# Fitting a minibinder to an NTR domain

How can a helix cover aromatic and greasy side chains without stranding the polar groups between them? That is the problem at this site on an NTR domain-containing protein from Sinocyclocheilus, where strands and loops mix tryptophan, tyrosine and valine with histidine, aspartate and exposed backbone. Every structure here is a prediction, and every binding outcome is inferred from those structures, never measured.

Target sequence: NQCVFLAEAIMMSRHDLVNKYVFSSAYRVKLISVSQSHYDQYEMGIVQVIKEGTSTRNEKRMFLSHASCRTGLGLRVGQDYLIIGPITDVWHAGSTYVYTLGKDTWVEHWPSESECGAGSTLKVKCGELKSFAQALTKSGCQT

Starting 87-residue binder: MSERERRKEEIRKRIAELASDLKKRVDDPYVKFRAEILVYLLADQIEAEPDNEKLVEMLRDQRSRETNEDLKDLMERIIDVLLEIKQ

In silico complex, binder last:
């Protein structure tokens, strides 16, 4: 089993992950489609750029992972996620950017607006995610 | 098979051998995975890009951002192959 990033990323706070590396990226994404070939290929729509780590403005971006990480990641089409990772996990080839979900990548489900409603057990998490995104977007973590 | 196609195949073969050698030397499964991804993406780029010099420049840029010494060495050796089989 070569999927080590789930264990390491879970132990860090969102702010710690962004600040761990001089160059990092953070996005709210929506999973559009999955292709399971030599590697699992996740087509992600960029819902919100929290911290841009690349020069691309592409609204859809490709994320690759080892197939052994499939069950642990548990990503579902149509769901939103927070993804934080170092820029060293990104490959730039021509006009194409390919992200890698690796040991330093944080992947966290971002609940829908209905799941965040009043009385929900997820309301605190939803507030934390929103506050994190607003703070980082407004201030720019690396200036 | 054309001479250009033969050169592309030789480059792909040598790149695969370099990545295989790295995978035998390192224990970190994530480093192995990243080496595999590099070879996978380069195979597509070699097919699409006829100019080895552009591939070299891409790799130099990628290497400048890399922090893992084994992956940096792999990229340097791949650059050497591209410069050797340039024609």
């Amino acid at each position: 089993n070569q999927c080590v990033f789930l264990a390491e990323a879970i132990m860090m706070s969102r702010h710690d992950l962004v600040n761990k590396y001089v160059f990092s990226s953070a996005y709210r994404v929506k999973l559009i489609s999955v292709s399971q070939s030599h590697y699992d290929q996740y087509e992600m729509g960029i819902v919100q750029v929290i911290k841009e780590g690349t020069s691309t403005r592409n609204e859809k971006r490709m994320f690759l992972s080892h197939a052994s990480c499939r069950t642990g990641l548990g990503l579902r089409v149509g769901q939103d996620y927070l993804i934080i990772g170092p820029i060293t996990d990104v490959w730039h080839a021509g006009s194409t950017y390919v992200y890698t979900l690796g040991k330093d990548t944080w992947v966290e489900h971002w609940p829908s607006e209905s799941e965040c409603g009043a009385g929900s057990t997820l309301k605190v998490k939803c507030g934390e995610l929103k506050s994190f995104a607003q703070a980082l977007t407004k201030s720019g973590c690396q200036t | 098979m054309s001479e250009r196609e033969r050169r592309k195949e030789e480059i792909r073969k040598r790149i695969a051998e370099l990545a295989s050698d790295l995978k035998k030397r390192v224990d970190d499964p994530y480093v192995k995975f990243r080496a595999e991804i590099l070879v996978y993406l380069l195979a597509d780029q070699i097919e699409a890009e006829p100019d080895n010099e552009k591939l070299v420049e891409m790799l130099r840029d990628q290497r400048s951002r890399e922090t893992n010494e084994d992956l940096k060495d792999l990229m340097e050796r791949i650059i050497d192959v591209l410069l050797e089989i340039k024609q």

Each variant makes one substitution in the incumbent, the best binder so far, and replaces it only by ranking better. Contact partners are target residues unless stated otherwise.

## 1. Arg34→Glu

The binder's Arg34, on helix 2, rests against Thr88 and hydrogen-bonds to its backbone. What does reversing the charge do?

The variant is predicted to bind worse, with no reliable placement on the target. Glutamate cannot donate that hydrogen bond, and nearby Asp89 may repel it.

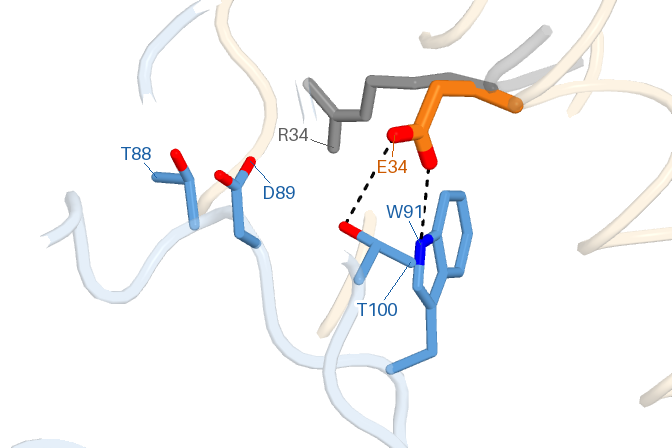
Arg34→Glu near Thr88, Asp89 and Trp91, with the old side chain gray, the new one orange and target residues blue. The close-ups each come from a single predicted structure, whose polar contacts are dashed; the description keeps to bonds found in a majority of the models.

## 2. Leu41→Met

Leu41, also on helix 2, touches Trp91 and Val98. How does an unbranched hydrophobic chain compare?

Predicted binding is reduced. Methionine keeps Val98 but loses Trp91, suggesting that leucine's branched shape fits better here.

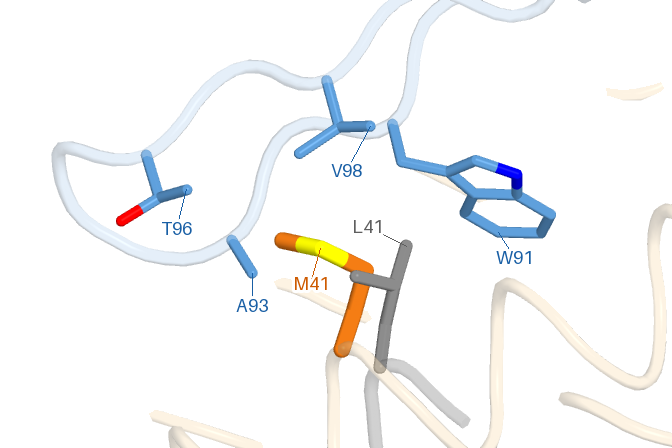
Leu41→Met beside the target's Trp91 and Val98.

## 3. Gln62→Tyr

On helix 3, Gln62 lies against Trp91 and hydrogen-bonds to the Val90 backbone. What happens with an aromatic ring here?

It ranks worse, and the modelled complex is uncertain. Tyrosine may be too bulky to approach the backbone in the same way.

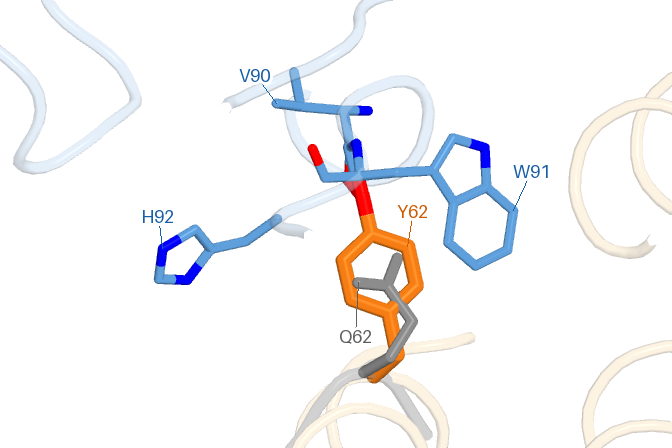
Gln62→Tyr with the target's Val90, Trp91 and His92.

## 4. Leu41→Pro

How does proline fare in place of the leucine that contacts Trp91 and Val98?

The predicted effect is negative, and no dependable arrangement emerges. Proline has less reach and lacks a backbone NH, so it probably disturbs both packing and helix.

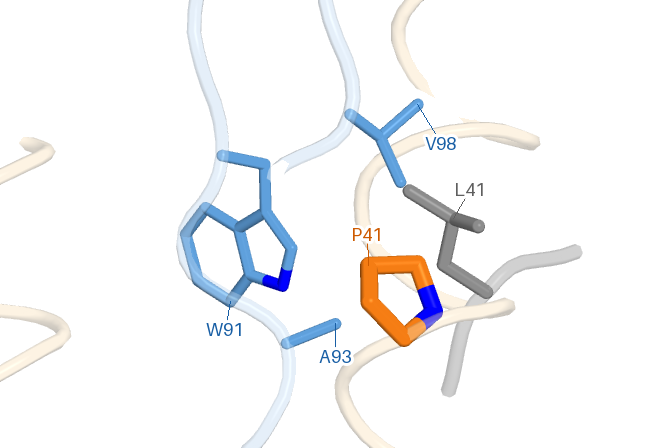
Leu41→Pro near the target's Trp91 and Val98.

## 5. Ile37→Lys

Ile37 on helix 2 nestles against Tyr39 and Leu64. What follows from a longer, charged side chain?

This variant is predicted to bind far worse and cannot be placed confidently. Burying a charge among hydrophobic groups is the likely cost.

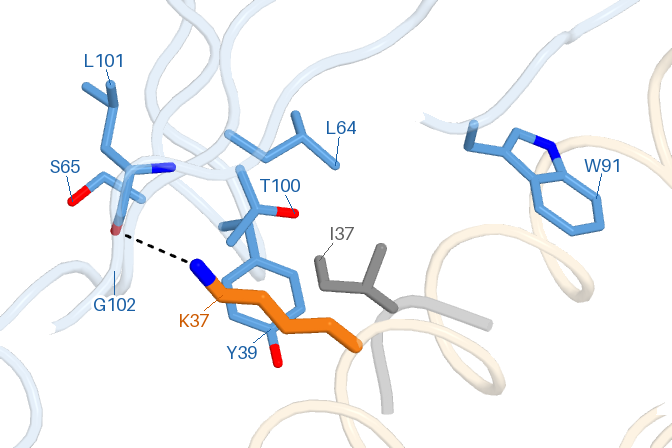
Ile37→Lys among the target's Tyr39, Leu64, Trp91 and Thr100.

## 6. Arg65→Ala

Arg65 on helix 3 only grazes Thr88, Val90 and His92. What does trimming it do?

Predicted binding is reduced, and the binder's position becomes uncertain. Such light contacts do not explain the result.

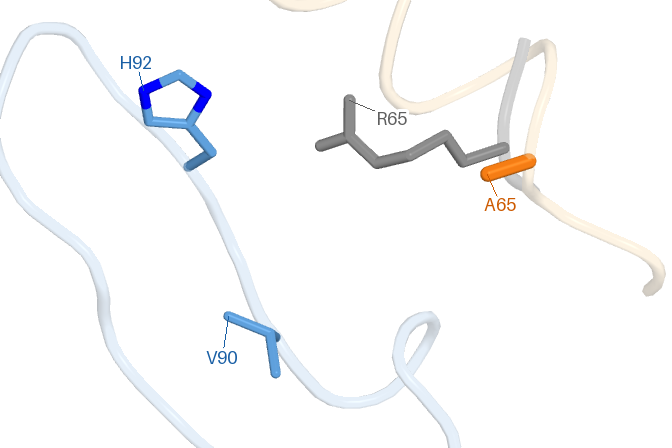
Arg65→Ala beside the target's Val90 and His92.

## 7. Tyr40→Leu

The binder's Tyr40, on helix 2, leans on His38 and Tyr39. How does leucine compare?

The variant ranks worse, without a trustworthy pose. A broad, flat ring may suit these aromatic neighbours better than a small branched chain.

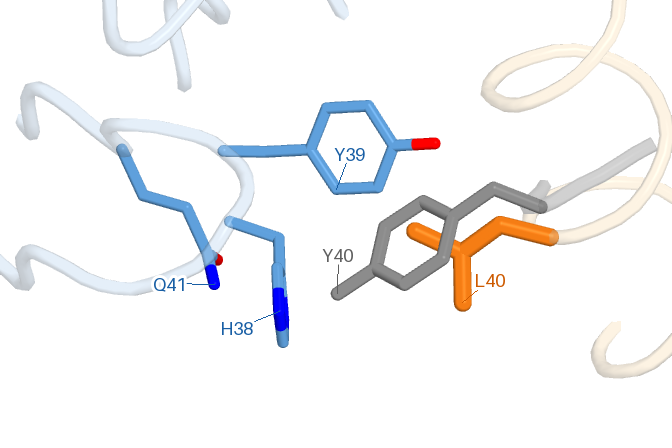
Tyr40→Leu next to the target's His38 and Tyr39.

## 8. Phe33→Ile

Phe33 on helix 2 spans Tyr39, Ser65, His66 and Thr100. What if the position stays hydrophobic but loses its ring?

The predicted effect is negative, with no clear binding mode. Isoleucine probably cannot cover so wide a patch.

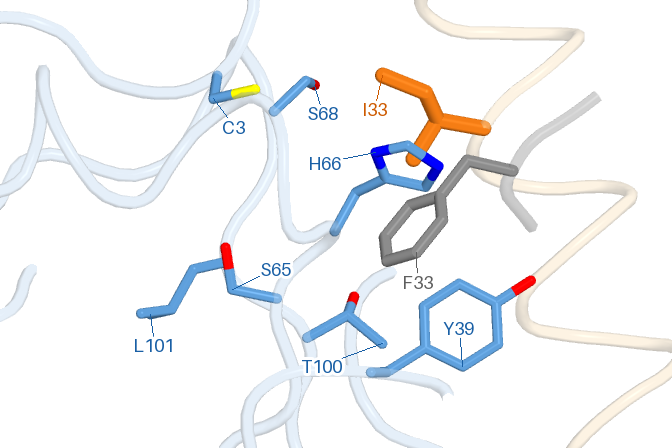
Phe33→Ile facing the target's Tyr39, Ser65, His66 and Thr100.

## 9. Phe33→Thr

Phenylalanine's partners here include the polar Ser65, His66 and Thr100, as well as Tyr39. What does a hydroxyl-bearing replacement do?

Predicted binding is greatly reduced, again with an uncertain pose. Threonine is smaller and less hydrophobic than isoleucine, so the two results suggest that nonpolar coverage matters here.

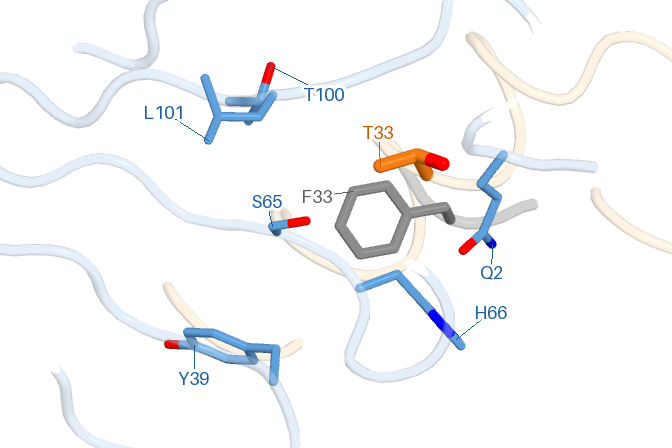
Phe33→Thr with the target's Tyr39, Ser65, His66 and Thr100.

## 10. Tyr30→Arg

Tyr30 on helix 2 hydrogen-bonds to Asp89 and lies along Gly102 and Lys103. How does arginine fare between an acid and a base?

It ranks far worse and finds no convincing placement. Any attraction to Asp89 may be outweighed by losing the ring and bringing positive charge near Lys103.

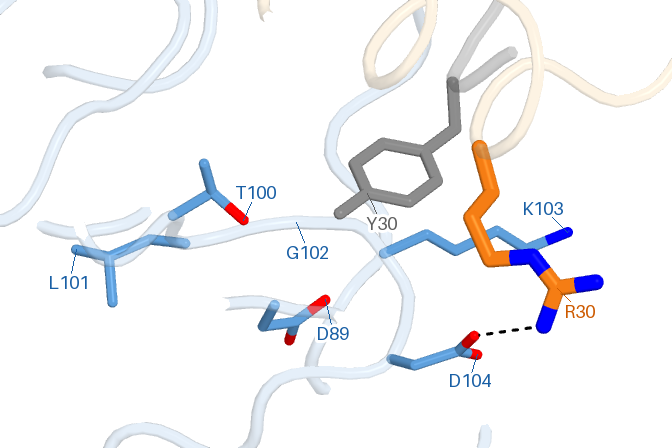
Tyr30→Arg near the target's Asp89, Gly102 and Lys103.

## 11. Gln45→Ile

Gln45 on helix 2 touches Ala93. What comes of offering that methyl group a hydrophobic partner?

The variant is predicted to bind worse. Isoleucine still touches Ala93, so the contacts leave the drop unexplained.

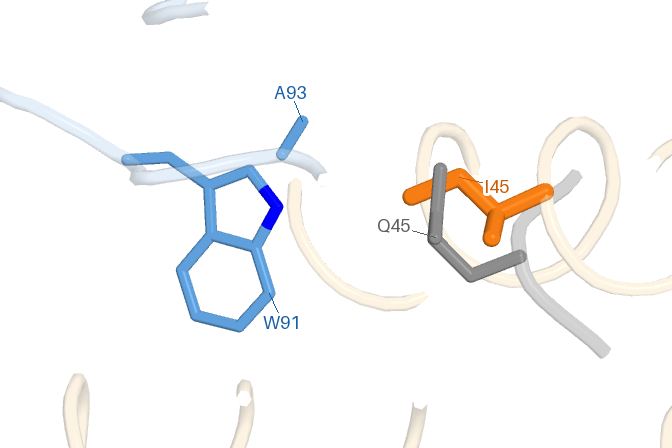
Gln45→Ile beside the target's Trp91 and Ala93.

## 12. Gln62→Glu

Gln62 contacts Trp91 and the Val90 backbone. What happens when its amide becomes an acid of nearly the same shape?

The predicted effect is strongly negative, and the pose is unreliable. At this length, a carboxylate may face a backbone carbonyl to which it cannot donate a hydrogen bond.

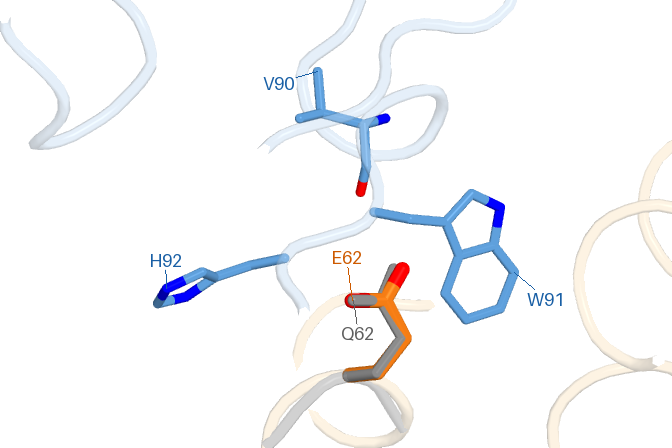
Gln62→Glu, laid onto the earlier design's pose, with the target's Val90, Trp91 and His92.

## 13. Met58→Asn

Met58 on helix 3 just brushes His92 and Ala93. What does a shorter, polar side chain do?

Predicted binding is improved, and this variant becomes the incumbent. Asn58 rests against His92 and hydrogen-bonds to it and to the Gly94 backbone. Its amide seems to satisfy polar groups that methionine left unused.

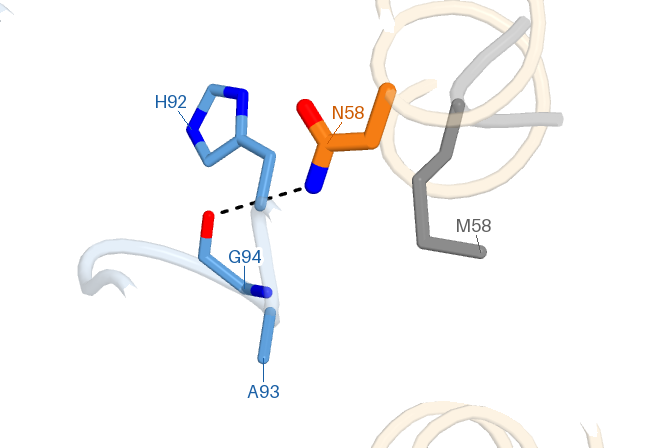
Met58→Asn by the target's His92, Ala93 and Gly94.

## 14. Arg34→Asn

In the new incumbent, Arg34 touches Thr88 and Trp91, hydrogen-bonds to the Thr88 backbone and forms a salt bridge with Asp89. How does asparagine fare here?

It is predicted to bind far worse, with no well-defined complex. Asparagine can donate hydrogen bonds but probably lacks the reach, and it has no charge for Asp89.

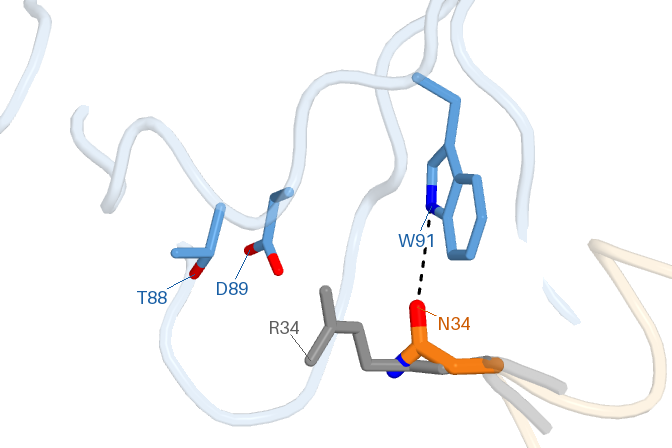
Arg34→Asn near the target's Thr88, Asp89 and Trp91.

## 15. Arg34→Lys

What if lysine replaces arginine among those same partners, Thr88, Asp89 and Trp91?

The variant ranks better, so Lys34 is carried forward with Asn58. It keeps the Thr88 backbone bond and the Trp91 contact, though the salt bridge is absent from this model. Elsewhere, the binder's Asp61 gains contact with His92, while its Gln45 loses a hydrogen bond to the Gly94 backbone. A slimmer cation may fit more easily, but the contacts give no clear reason.

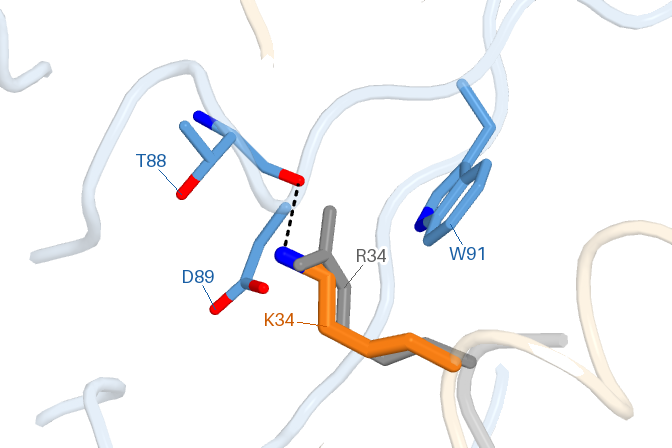
Arg34→Lys with the target's Thr88, Asp89 and Trp91.

## 16. Lys34→Leu

Lys34 lies against Trp91 and hydrogen-bonds to the Thr88 backbone. What does a purely hydrophobic side chain do?

Predicted binding is sharply reduced. Leucine still touches Trp91, but the backbone bond disappears. The binder's Met75 gains contact with Trp91, while its Ile37 loses Trp91 and Thr100 and its Tyr40 loses a hydrogen bond to Gln41. Taken together, the substitutions at position 34 suggest a need for a long, positively charged donor.

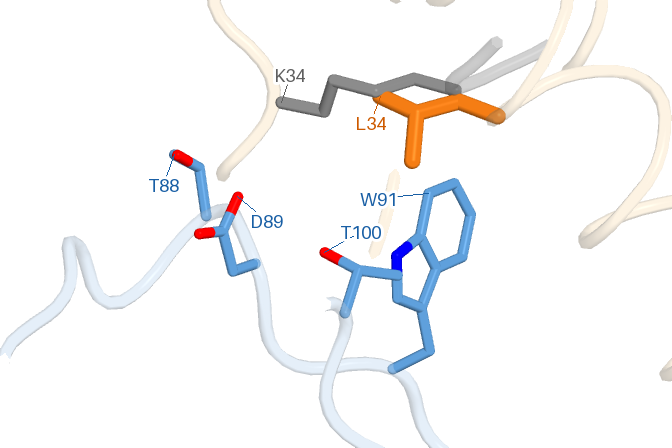
Lys34→Leu beside the target's Thr88, Asp89 and Trp91.

## 17. Gln62→Asp

Gln62 now touches Trp91 and hydrogen-bonds to the backbone at Val90 and His92. What does a short acid do here?

The predicted effect is positive, and Asp62 is kept. It gives up the Val90 bond, retains the His92 backbone bond and sits against Trp91 and His92. Contacts shift elsewhere too: the binder's Tyr30, for example, trades Lys103 for Leu101. Aspartate's shorter reach may let it accept a backbone NH while avoiding the carbonyl. Glutamate was tested in an earlier incumbent, however, so length may not be the whole explanation.

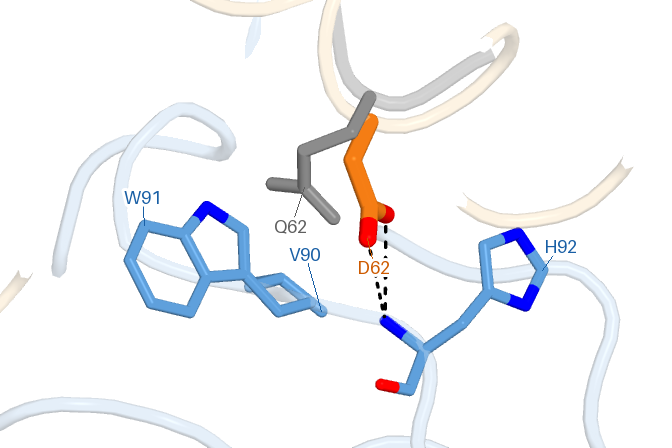
Gln62→Asp with the target's Val90, Trp91 and His92.

## What this target wants

The best design combines Met58→Asn, Arg34→Lys and Gln62→Asp. It ranks far better than the start and has a confidently predicted interface.

Final sequence: MSERERRKEEIRKRIAELASDLKKRVDDPYVKFKAEILVYLLADQIEAEPDNEKLVENLRDDRSRETNEDLKDLMERIIDVLLEIKQ

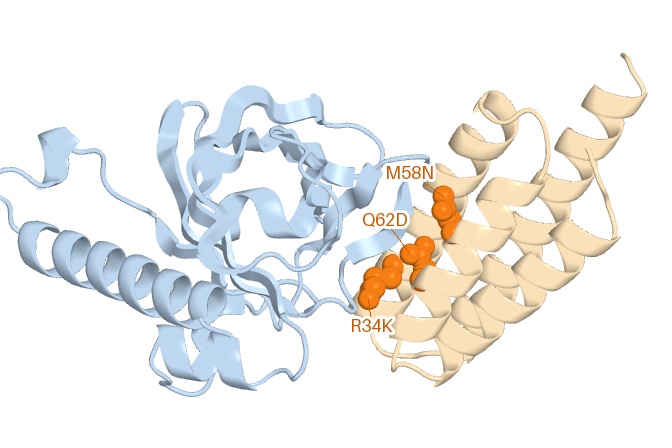
The final complex, with the target pale blue, the binder pale orange and side chains that differ from the start as orange spheres.

On helix 2, the predictions favor broad rings and well-fitted hydrophobic chains. The binder's Tyr30 hydrogen-bonds to Asp89 and Thr100, Phe33 covers Ser65, His66 and Thr100, and Tyr40 meets His38 and Tyr39. Its Ile37 lies against Tyr39, Leu64 and Trp91, and Leu41 against Val98. Position 34 favors a long cation, preferably lysine, which in the final model bonds to the Thr88 backbone and forms a salt bridge with Asp89.

Along the target's stretch from Val90 to Gly94, the predictions favor polar partners: short Asn58 and Asp62 around His92, with Gln45 reaching the Gly94 backbone and Arg65 the Val90 backbone.

They argue against shrinking the rings at binder positions 33 and 40, putting positive charge at 30 or 37, or removing it from 34 or 65. They also disfavor methionine or proline at 41, isoleucine at 45, and tyrosine or glutamate at 62.